The starting design is a 91-residue minibinder against a Bacteroidota protein that contains a translation elongation factor EFTu/EF1A C-terminal domain.

Target sequence: MVNDLIIIKASLSMKKTEDGGRKSGFLSGYRPSHVFEMPTDLSNLKTYIGDIQFEGQELFYPGETKIVTVRFLRHPAIEKHIRVGQKWFINEGAITLGTGEILEVLT

Starting design: DKYREAARKIAEAGKNKEDVEVEVDNITVTHSKLGLLSISRKDEEVERFWDIKVKGLTEEVAEKILRLAKEGGPEANEELVKVLFEYQDLL

In silico complex, binder last:
């Protein structure tokens, strides 16, 4: 149901491969870890899984910036971060591969 | 079988708080000592990817995760996300 999901529109910028980003592009439906608070001690890292949706069958390549839709499972811990202008990190494990900025909260 | 063996390695890494990387068919899974789980399935030039911090996974749950990643398709992918959310570590 719509109430079970937080859906946002965001500008997503992925690092270039030479800057430590992914070696390959990804298709719509990519589900990295989303990090809103980067702790000094990685044992305190809190991550949220959410899929990144965009139109078409094309790859989102390292180094690109695109407008995307992100869908998170609604949870009290993430809700405080969901506001227009919020910036956050796209991680695979402890490695930050990109950043996003929330443009619109759709639900 | 190879999925059960891979699942055992993942569960042992969680229990022992160790880093592990396992590969079975076109699926690669890493599990860090901090519970950071990455699942990659690569079909030709296309990669499907799930990354999440998890609570300790049992062998049974790790096997279920691997078999859902192997099955693929919209229904298996949705079920995979539900299982991952059930074991998500948000604390």
């Amino acid at each position: 149901m719509v109430n079970d999901l937080i859906i946002i529109k965001a500008s997503l910028s992925m690092k270039k491969t030479e800057d430590g980003g992914r070696k390959s592009g990804f298709l719509s439906g990519y589900r990295p870890s989303h990090v809103f608070e980067m702790p000094t001690d990685l044992s305190n890292l809190k991550t949220y899984i959410g899929d990144i949706q965009f139109e078409g069958q094309e790859l989102f390549y390292p180094g690109e910036t695109k407008i995307v839709t992100v869908r998170f499972l609604r949870h009290p811990a993430i809700e405080k971060h969901i506001r227009v202008g919020q910036k956050w990190f796209i991680n695979e494990g402890a490695i930050t591969l990109g950043t996003g900025e929330i443009l619109e909260v759709l639900t | 079988d190879k999925y059960r063996e891979a699942a055992r390695k993942i569960a042992e890494a969680g229990k022992n708080k160790e880093d592990v990387e396992v590969e079975v068919d076109n699926i690669t899974v890493t599990h860090s000592k901090l519970g950071l789980l990455s699942i990659s399935r690569k079909d030709e030039e296309v990669e499907r990817f799930w990354d999440i911090k998890v609570k300790g996974l049992t062998e049974e749950v790790a096997e279920k995760i691997l078999r859902l990643a192997k099955e693929g398709g919209p229904e298996a992918n949705e079920e995979l996300v539900k299982v991952l959310f059930e074991y998500q570590d948000l604390l």

All structures and effects on binding described here are computed predictions, not measurements.

The binder's fourth strand lies alongside a target strand, with binder Phe49 and Asp51 pairing backbone to backbone with target Arg31. Further along, binder Ile52 rests against target Ile49, and binder Lys53 hydrogen-bonds to the backbone of target Ser43 and Leu45. The binder's third helix meets target Arg31 and Leu73, while binder Leu34, Leu36 and Leu90 add nonpolar contacts. Each candidate is made from and compared with the working design, the best sequence up to that point.

## Candidate 1: position 52

Changing binder Ile52 to Val appears to improve predicted binding. Both residues pack against target Ile49 from the fourth strand and hydrogen-bond through their backbone to target Ser33. New hydrogen bonds form elsewhere, from binder Asp51, Gln88 and Leu91 to target Ser33, Ile49 and Lys46, respectively. The smaller side chain may let the chains settle closer together. Val52 is carried forward.

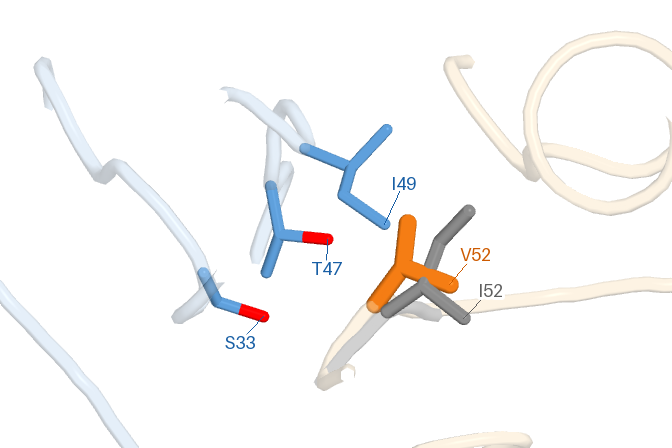
Binder Ile52 to Val, with the old side chain in gray, the new one in orange, and target Ser33, Thr47 and Ile49 in blue. Each close-up shows one of several predicted models, with close polar atoms joined by dashes; the text counts only contacts that most of the models share.

## Candidate 2: position 81

Binder Val81 to Asp probably leaves the target bound far more tightly, according to the prediction. On the third helix, valine only packs against target Arg31, whereas aspartate also forms a salt bridge with it. That pairing seems to outweigh the nearby negative charge of the target's own Asp51. Binder Lys53 and Phe85 gain some packing, and binder Leu36 loses some. Asp81 joins the working design.

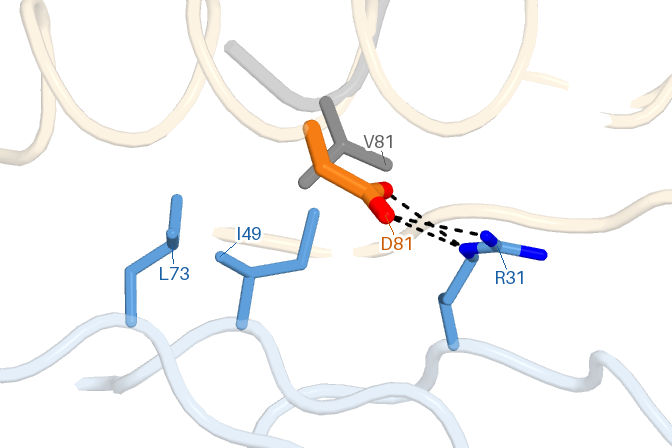
Binder Val81 to Asp beside target Arg31, Ile49 and Leu73.

## Candidate 3: positions 90 and 91

This candidate combines binder Leu90 to Phe with Leu91 to Ala and is predicted to bind about as strongly as the working design. In the terminal loop, Phe90 keeps the contacts with target Tyr48 and His75 and reaches Ala77. Ala91 gives up a glancing contact with target Lys46, and binder Phe85 leaves target Arg74. These shifts may be minor or may cancel. Neither change is kept.

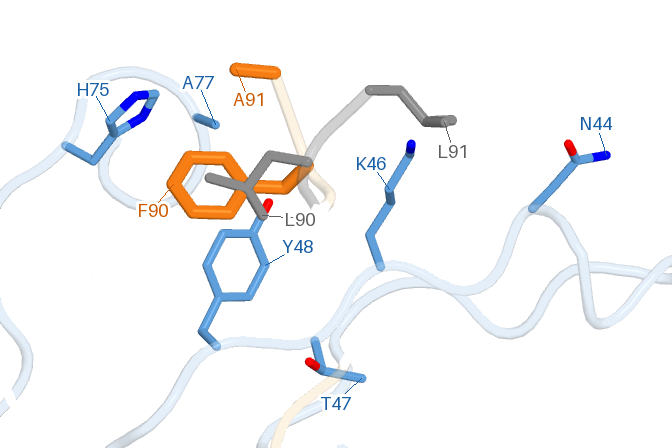
Binder Leu90 to Phe and Leu91 to Ala near target Lys46, Tyr48, His75 and Ala77.

## Candidate 4: position 46

For the binder variant Val46 to Gly, computed affinity is similar to that of the working design. Valine on the fourth strand leans on target Leu27, which glycine only grazes, while binder Leu36 regains contact with target Ala94. The valine's packing therefore seems to contribute little. Val46 stays.

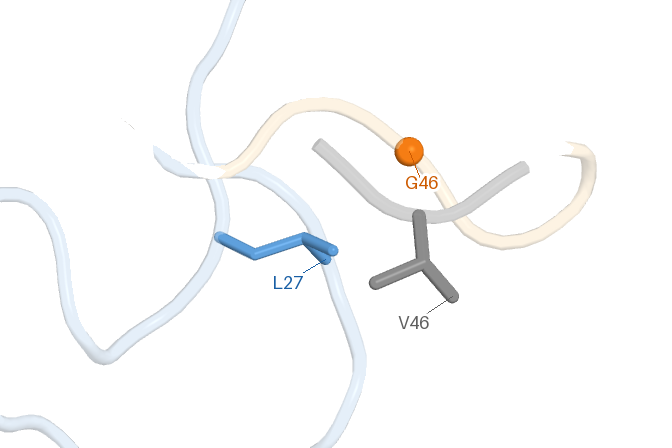
Binder Val46 to Gly next to target Leu27.

## Candidate 5: position 49

As for Phe49 to Tyr, the binder is predicted to bind about as well as before. Either ring lies against target Tyr30 and Glu92, and the strand pairing with target Arg31 persists. The added hydroxyl finds no hydrogen-bond partner on the target, which may be why it brings no benefit. The change is not adopted.

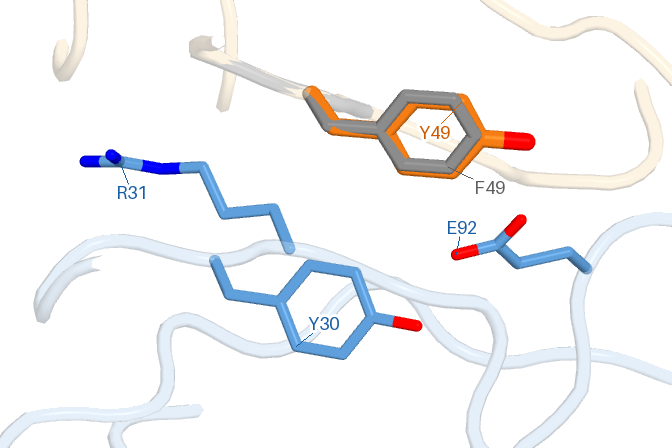
Binder Phe49 to Tyr with target Tyr30, Arg31 and Glu92.

## Candidate 6: position 51

With Asp51 to Thr, the binder is expected to hold the target far less firmly. This aspartate sits in the paired strand, where its side chain hydrogen-bonds to target Ser33 and the backbone of target Gly93. The variant cannot be placed reliably, so its contacts are unknown. Threonine can form hydrogen bonds too, but its branch next to the backbone may fit poorly here. Asp51 is retained.

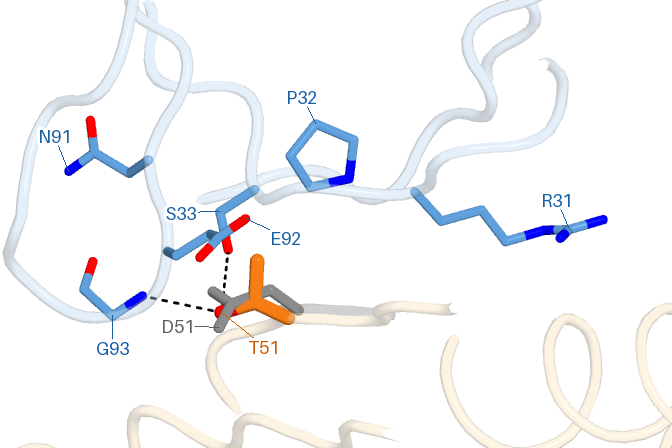
Binder Asp51 to Thr among target Pro32, Ser33, Glu92 and Gly93.

## Candidate 7: position 51

Changing binder Asp51 to Val appears to impair predicted binding severely. Again, no dependable arrangement of the complex emerges. Valine is branched like threonine and has no polar group to replace the aspartate's bonds to target Ser33 and Gly93, so both shape and chemistry may count against it. The change is dropped.

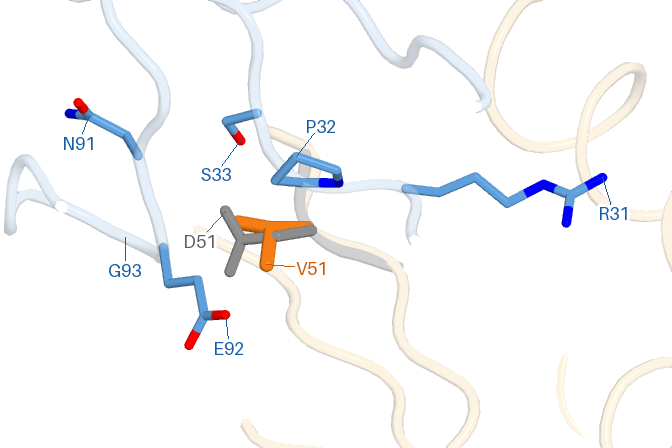
Binder Asp51 to Val, laid onto the working design's pose, with target Pro32, Ser33, Glu92 and Gly93.

## Candidate 8: position 49

Binder Phe49 to Trp probably leaves modelled binding about as tight as it was. The larger ring covers the same target residues, Tyr30 and Glu92, and the backbone still pairs with target Arg31. Extra aromatic surface seems to offer nothing at this site, and the working design is unchanged.

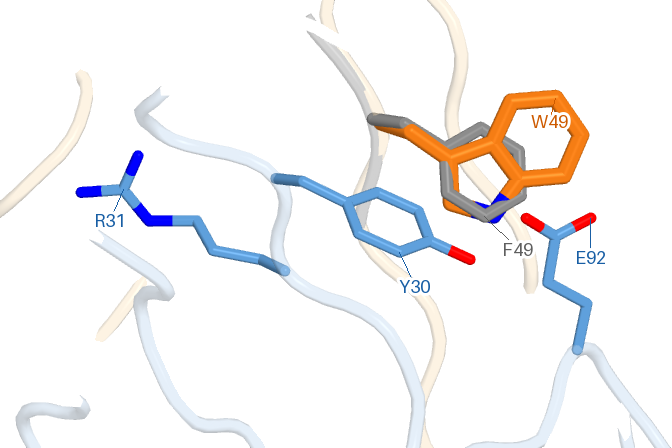
Binder Phe49 to Trp against target Tyr30, Arg31 and Glu92.

## Candidate 9: position 53

This candidate carries binder Lys53 to Phe and is predicted to bind far more weakly than the working design. Lysine extends from the fourth strand along target Leu45 and Thr47 and hydrogen-bonds to the backbone of target Ser43 and Leu45. A phenyl ring cannot make those bonds, a plausible cause, although the variant's position is too uncertain to inspect. Lys53 stays.

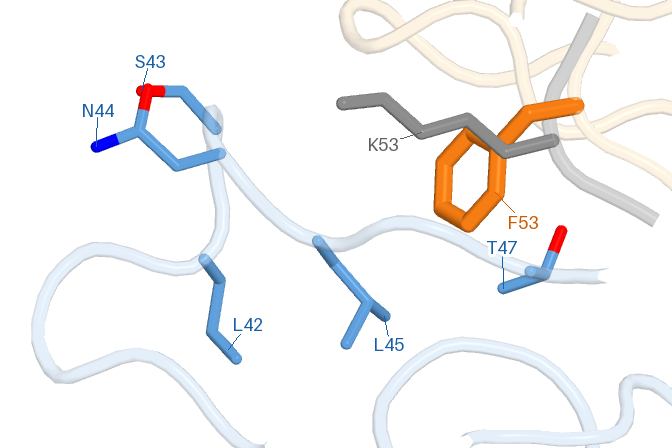
Binder Lys53 to Phe near target Ser43, Leu45 and Thr47.

## Candidate 10: position 34

The binder variant Leu34 to Phe has a computed affinity close to that of the working design. From their loop, both side chains touch target Leu42 and Ser43 on a short helix. This patch seems to accept either hydrophobic shape, and Leu34 is retained.

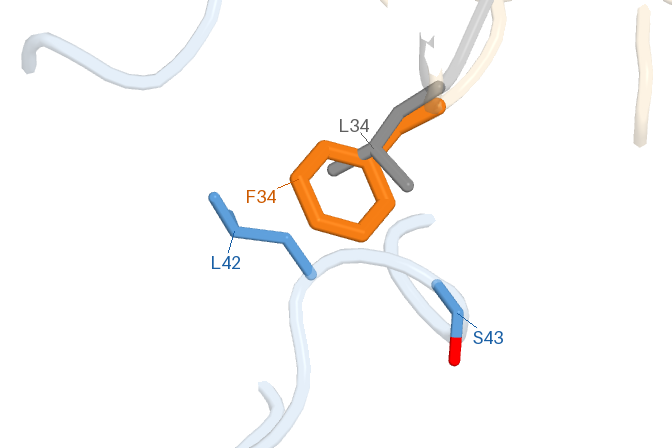
Binder Leu34 to Phe beside target Leu42 and Ser43.

## Candidate 11: positions 49 and 81

As for Phe49 to Ser together with Asp81 to Ala, the binder ends up with much worse predicted binding. Serine removes the ring that lies on target Tyr30 and Glu92, and alanine cannot form the salt bridge to target Arg31. No trustworthy structure results. Candidate 2 makes the lost charge a reasonable suspect, but the two effects are not separated. Both changes are dropped.

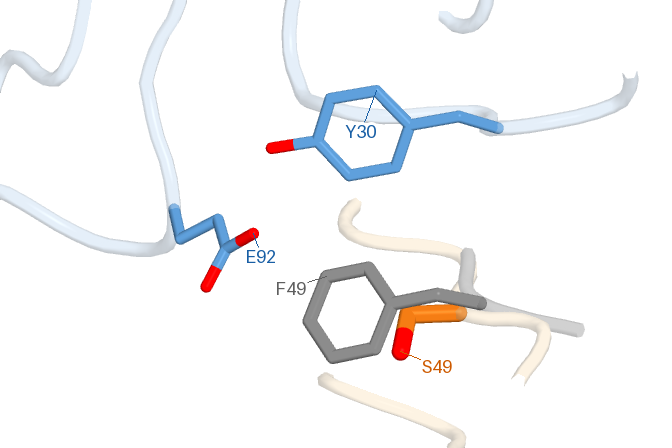
Binder Phe49 to Ser, laid onto the working design's pose, with target Tyr30 and Glu92.

## Candidate 12: positions 49 and 91

With Phe49 to Asn and Leu91 to Gln, the binder is predicted to hold the target more firmly. Asn49 keeps the contact with target Tyr30 and the pairing with Arg31 but no longer packs against Glu92. Binder Gln91, like the leucine, only brushes target Lys46. The contacts do not explain the gain, and neither change can be credited alone. Both are carried forward.

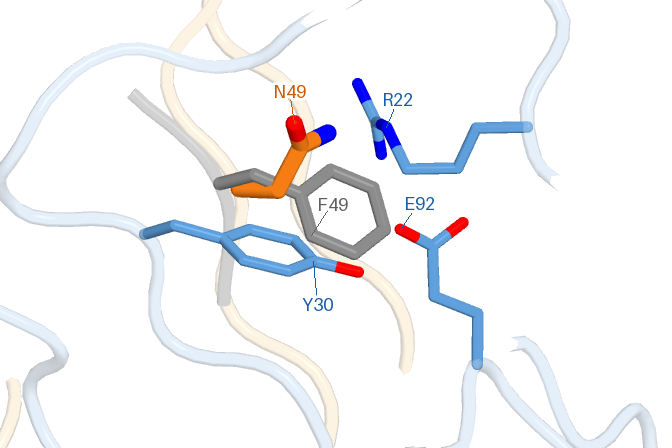
Binder Phe49 to Asn with target Arg22, Tyr30 and Glu92.

## Candidate 13: positions 52 and 81

Combining binder Val52 to Ile with Asp81 to Glu appears to impair predicted binding greatly. Each change adds a carbon, the first facing target Ile49 and the second at the salt bridge with target Arg31, and the complex is no longer modelled with confidence. Candidate 1 suggests that isoleucine accounts for part of the loss, while the effect of glutamate alone is unknown. Val52 and Asp81 remain.

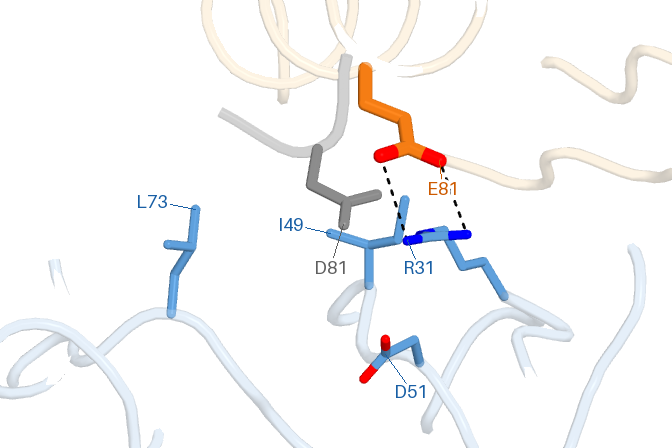
Binder Asp81 to Glu near target Arg31, Ile49, Asp51 and Leu73.

## Candidate 14: position 53

Binder Lys53 to Asn probably leaves modelled binding far looser. Asparagine hydrogen-bonds to target Thr47 but loses the lysine's packing and its bonds to the backbone of target Ser43 and Leu45. Binder Leu34 and Trp50 also lose contact with target Leu42 and Ile49, respectively, and new contacts from binder Gln88 seem not to compensate. The site likely needs reach as well as a hydrogen-bond donor. Lys53 is kept.

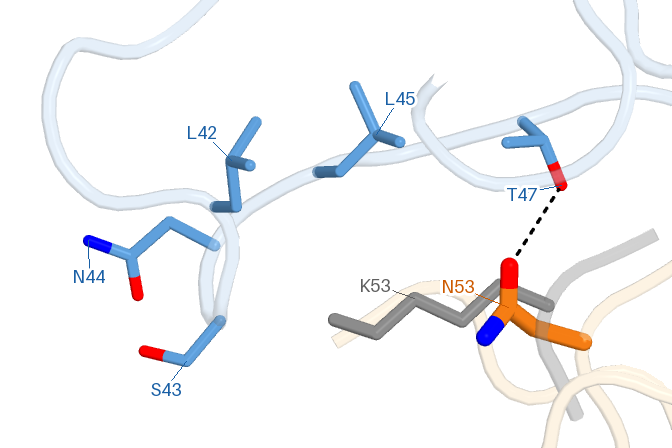
Binder Lys53 to Asn with target Leu42, Ser43, Leu45 and Thr47.

## Candidate 15: positions 51 and 77

This candidate pairs binder Asp51 to Met with Asn77 to Gln and is expected to bind much more weakly. Methionine cannot reproduce the side-chain bonds to target Ser33 and Gly93, whereas Asn77, on the binder's third helix, has only a faint contact with target Arg31 to lose. Position 51 is the likelier cause, though it is not isolated and the variant has no reliable placement. Neither change is kept.

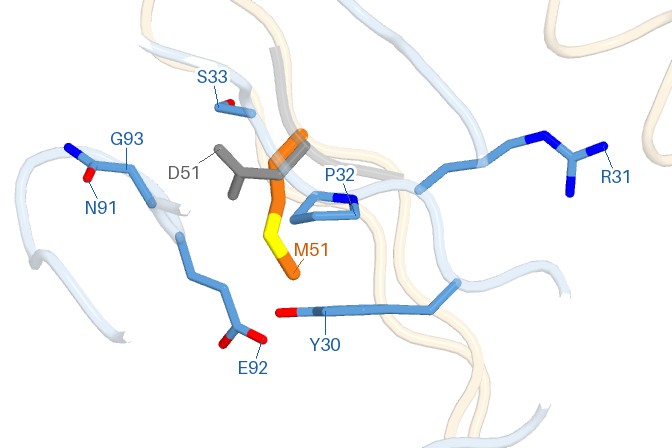
Binder Asp51 to Met among target Arg31, Pro32, Ser33, Glu92 and Gly93.

## Candidate 16: position 85

For the binder variant Phe85 to Ile, computed affinity is lower than that of the working design. From the third helix, the ring spans target Leu73, Arg74 and His75, of which isoleucine reaches only Leu73. Binder Trp50 also loses its packing against target Ile49. A broad side chain seems to cover this surface better, and Phe85 stays.

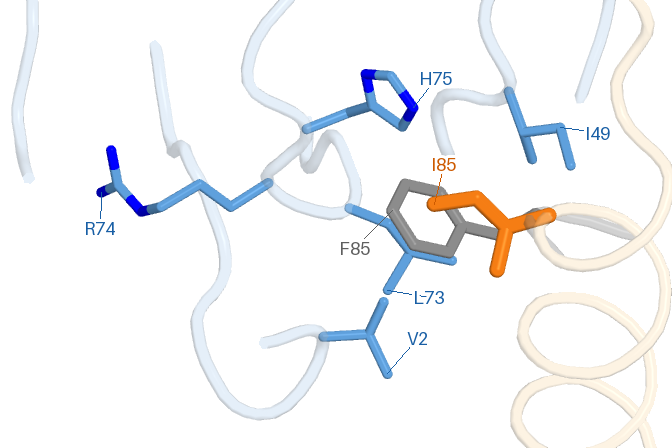
Binder Phe85 to Ile beside target Ile49, Leu73, Arg74 and His75.

## Candidate 17: positions 49 and 51

As for Asn49 to Asp with Asp51 to Met, the binder is predicted to bind far worse. Its position on the target is unresolved. Methionine again removes the side chain that bonds to target Ser33 and Gly93, and a new carboxylate two residues away evidently does not rescue it. Whether Asp49 does harm on its own is unknown. Both changes are set aside.

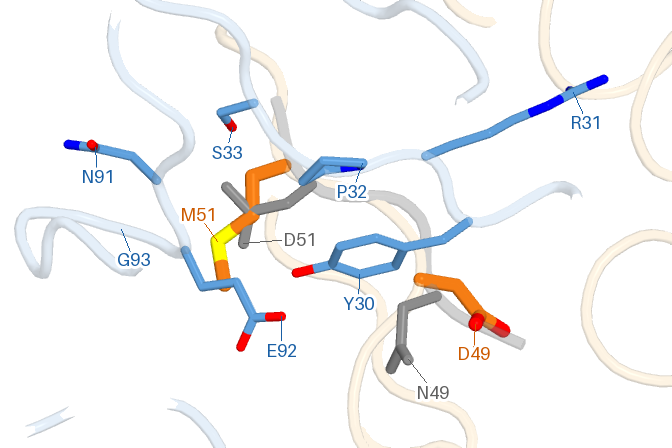
Binder Asn49 to Asp and Asp51 to Met with target Tyr30, Arg31, Ser33, Glu92 and Gly93.

## Candidate 18: position 51

With Asp51 to Ser, the binder is expected to hold the target about as firmly as before. Serine preserves the strand pairing and the side-chain bonds to target Ser33 and Gly93, and binder Asn49 gains a hydrogen bond to target Arg22. Set against threonine, valine and methionine, this suggests that compact shape and hydrogen bonding matter more here than charge. The working design keeps Asp51.

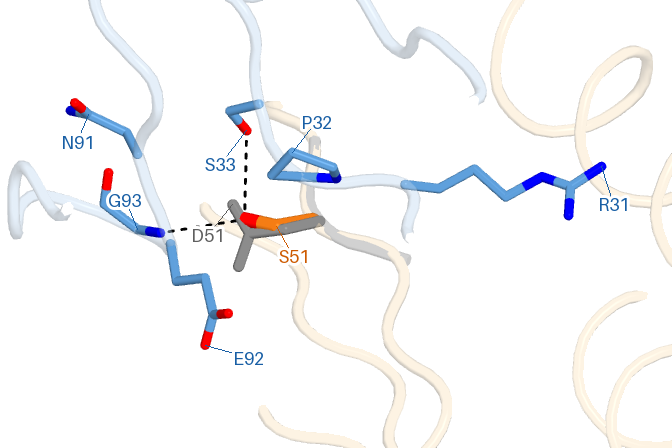
Binder Asp51 to Ser among target Arg31, Pro32, Ser33, Glu92 and Gly93.

## The final design and the target's preferences

The highest-ranked design is candidate 12: DKYREAARKIAEAGKNKEDVEVEVDNITVTHSKLGLLSISRKDEEVERNWDVKVKGLTEEVAEKILRLAKEGGPEANEELDKVLFEYQDLQ

It differs from the start by Phe49 to Asn, Ile52 to Val, Val81 to Asp and Leu91 to Gln. Its predicted binding is far better, and its interface is modelled with confidence.

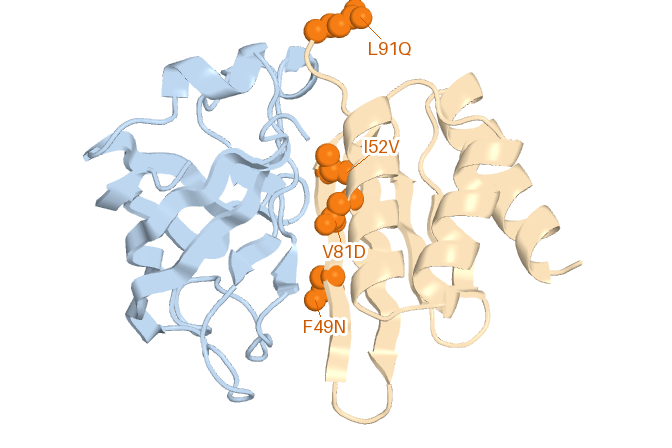
The final complex, with the target in pale blue, the binder in pale orange and the side chains that differ from the start as orange spheres.

The predictions favor a binder strand that pairs with the backbone of target Arg31 and Ser33, with binder positions 51 to 53 at its core. Position 51 suits a small polar residue, Asp or Ser, that bonds to target Ser33 and Gly93. At 52, Val is preferred to Ile against target Ile49. Position 53 favors a long donor such as Lys that reaches the backbone of target Ser43 and Leu45. On the binder's third helix, Asp81 complements target Arg31, and an aromatic ring at 85 covers target Leu73 to His75.

Binder positions 34, 46 and 90 tolerate the changes tried, and position 49 needs no ring, since Asn there is favored in combination with Gln91. The predictions argue against beta-branched or long nonpolar residues at 51, short or aromatic ones at 53, and a smaller aliphatic residue at 85. Replacing Asp81 also looks risky, although Ala and Glu appear there only alongside other changes.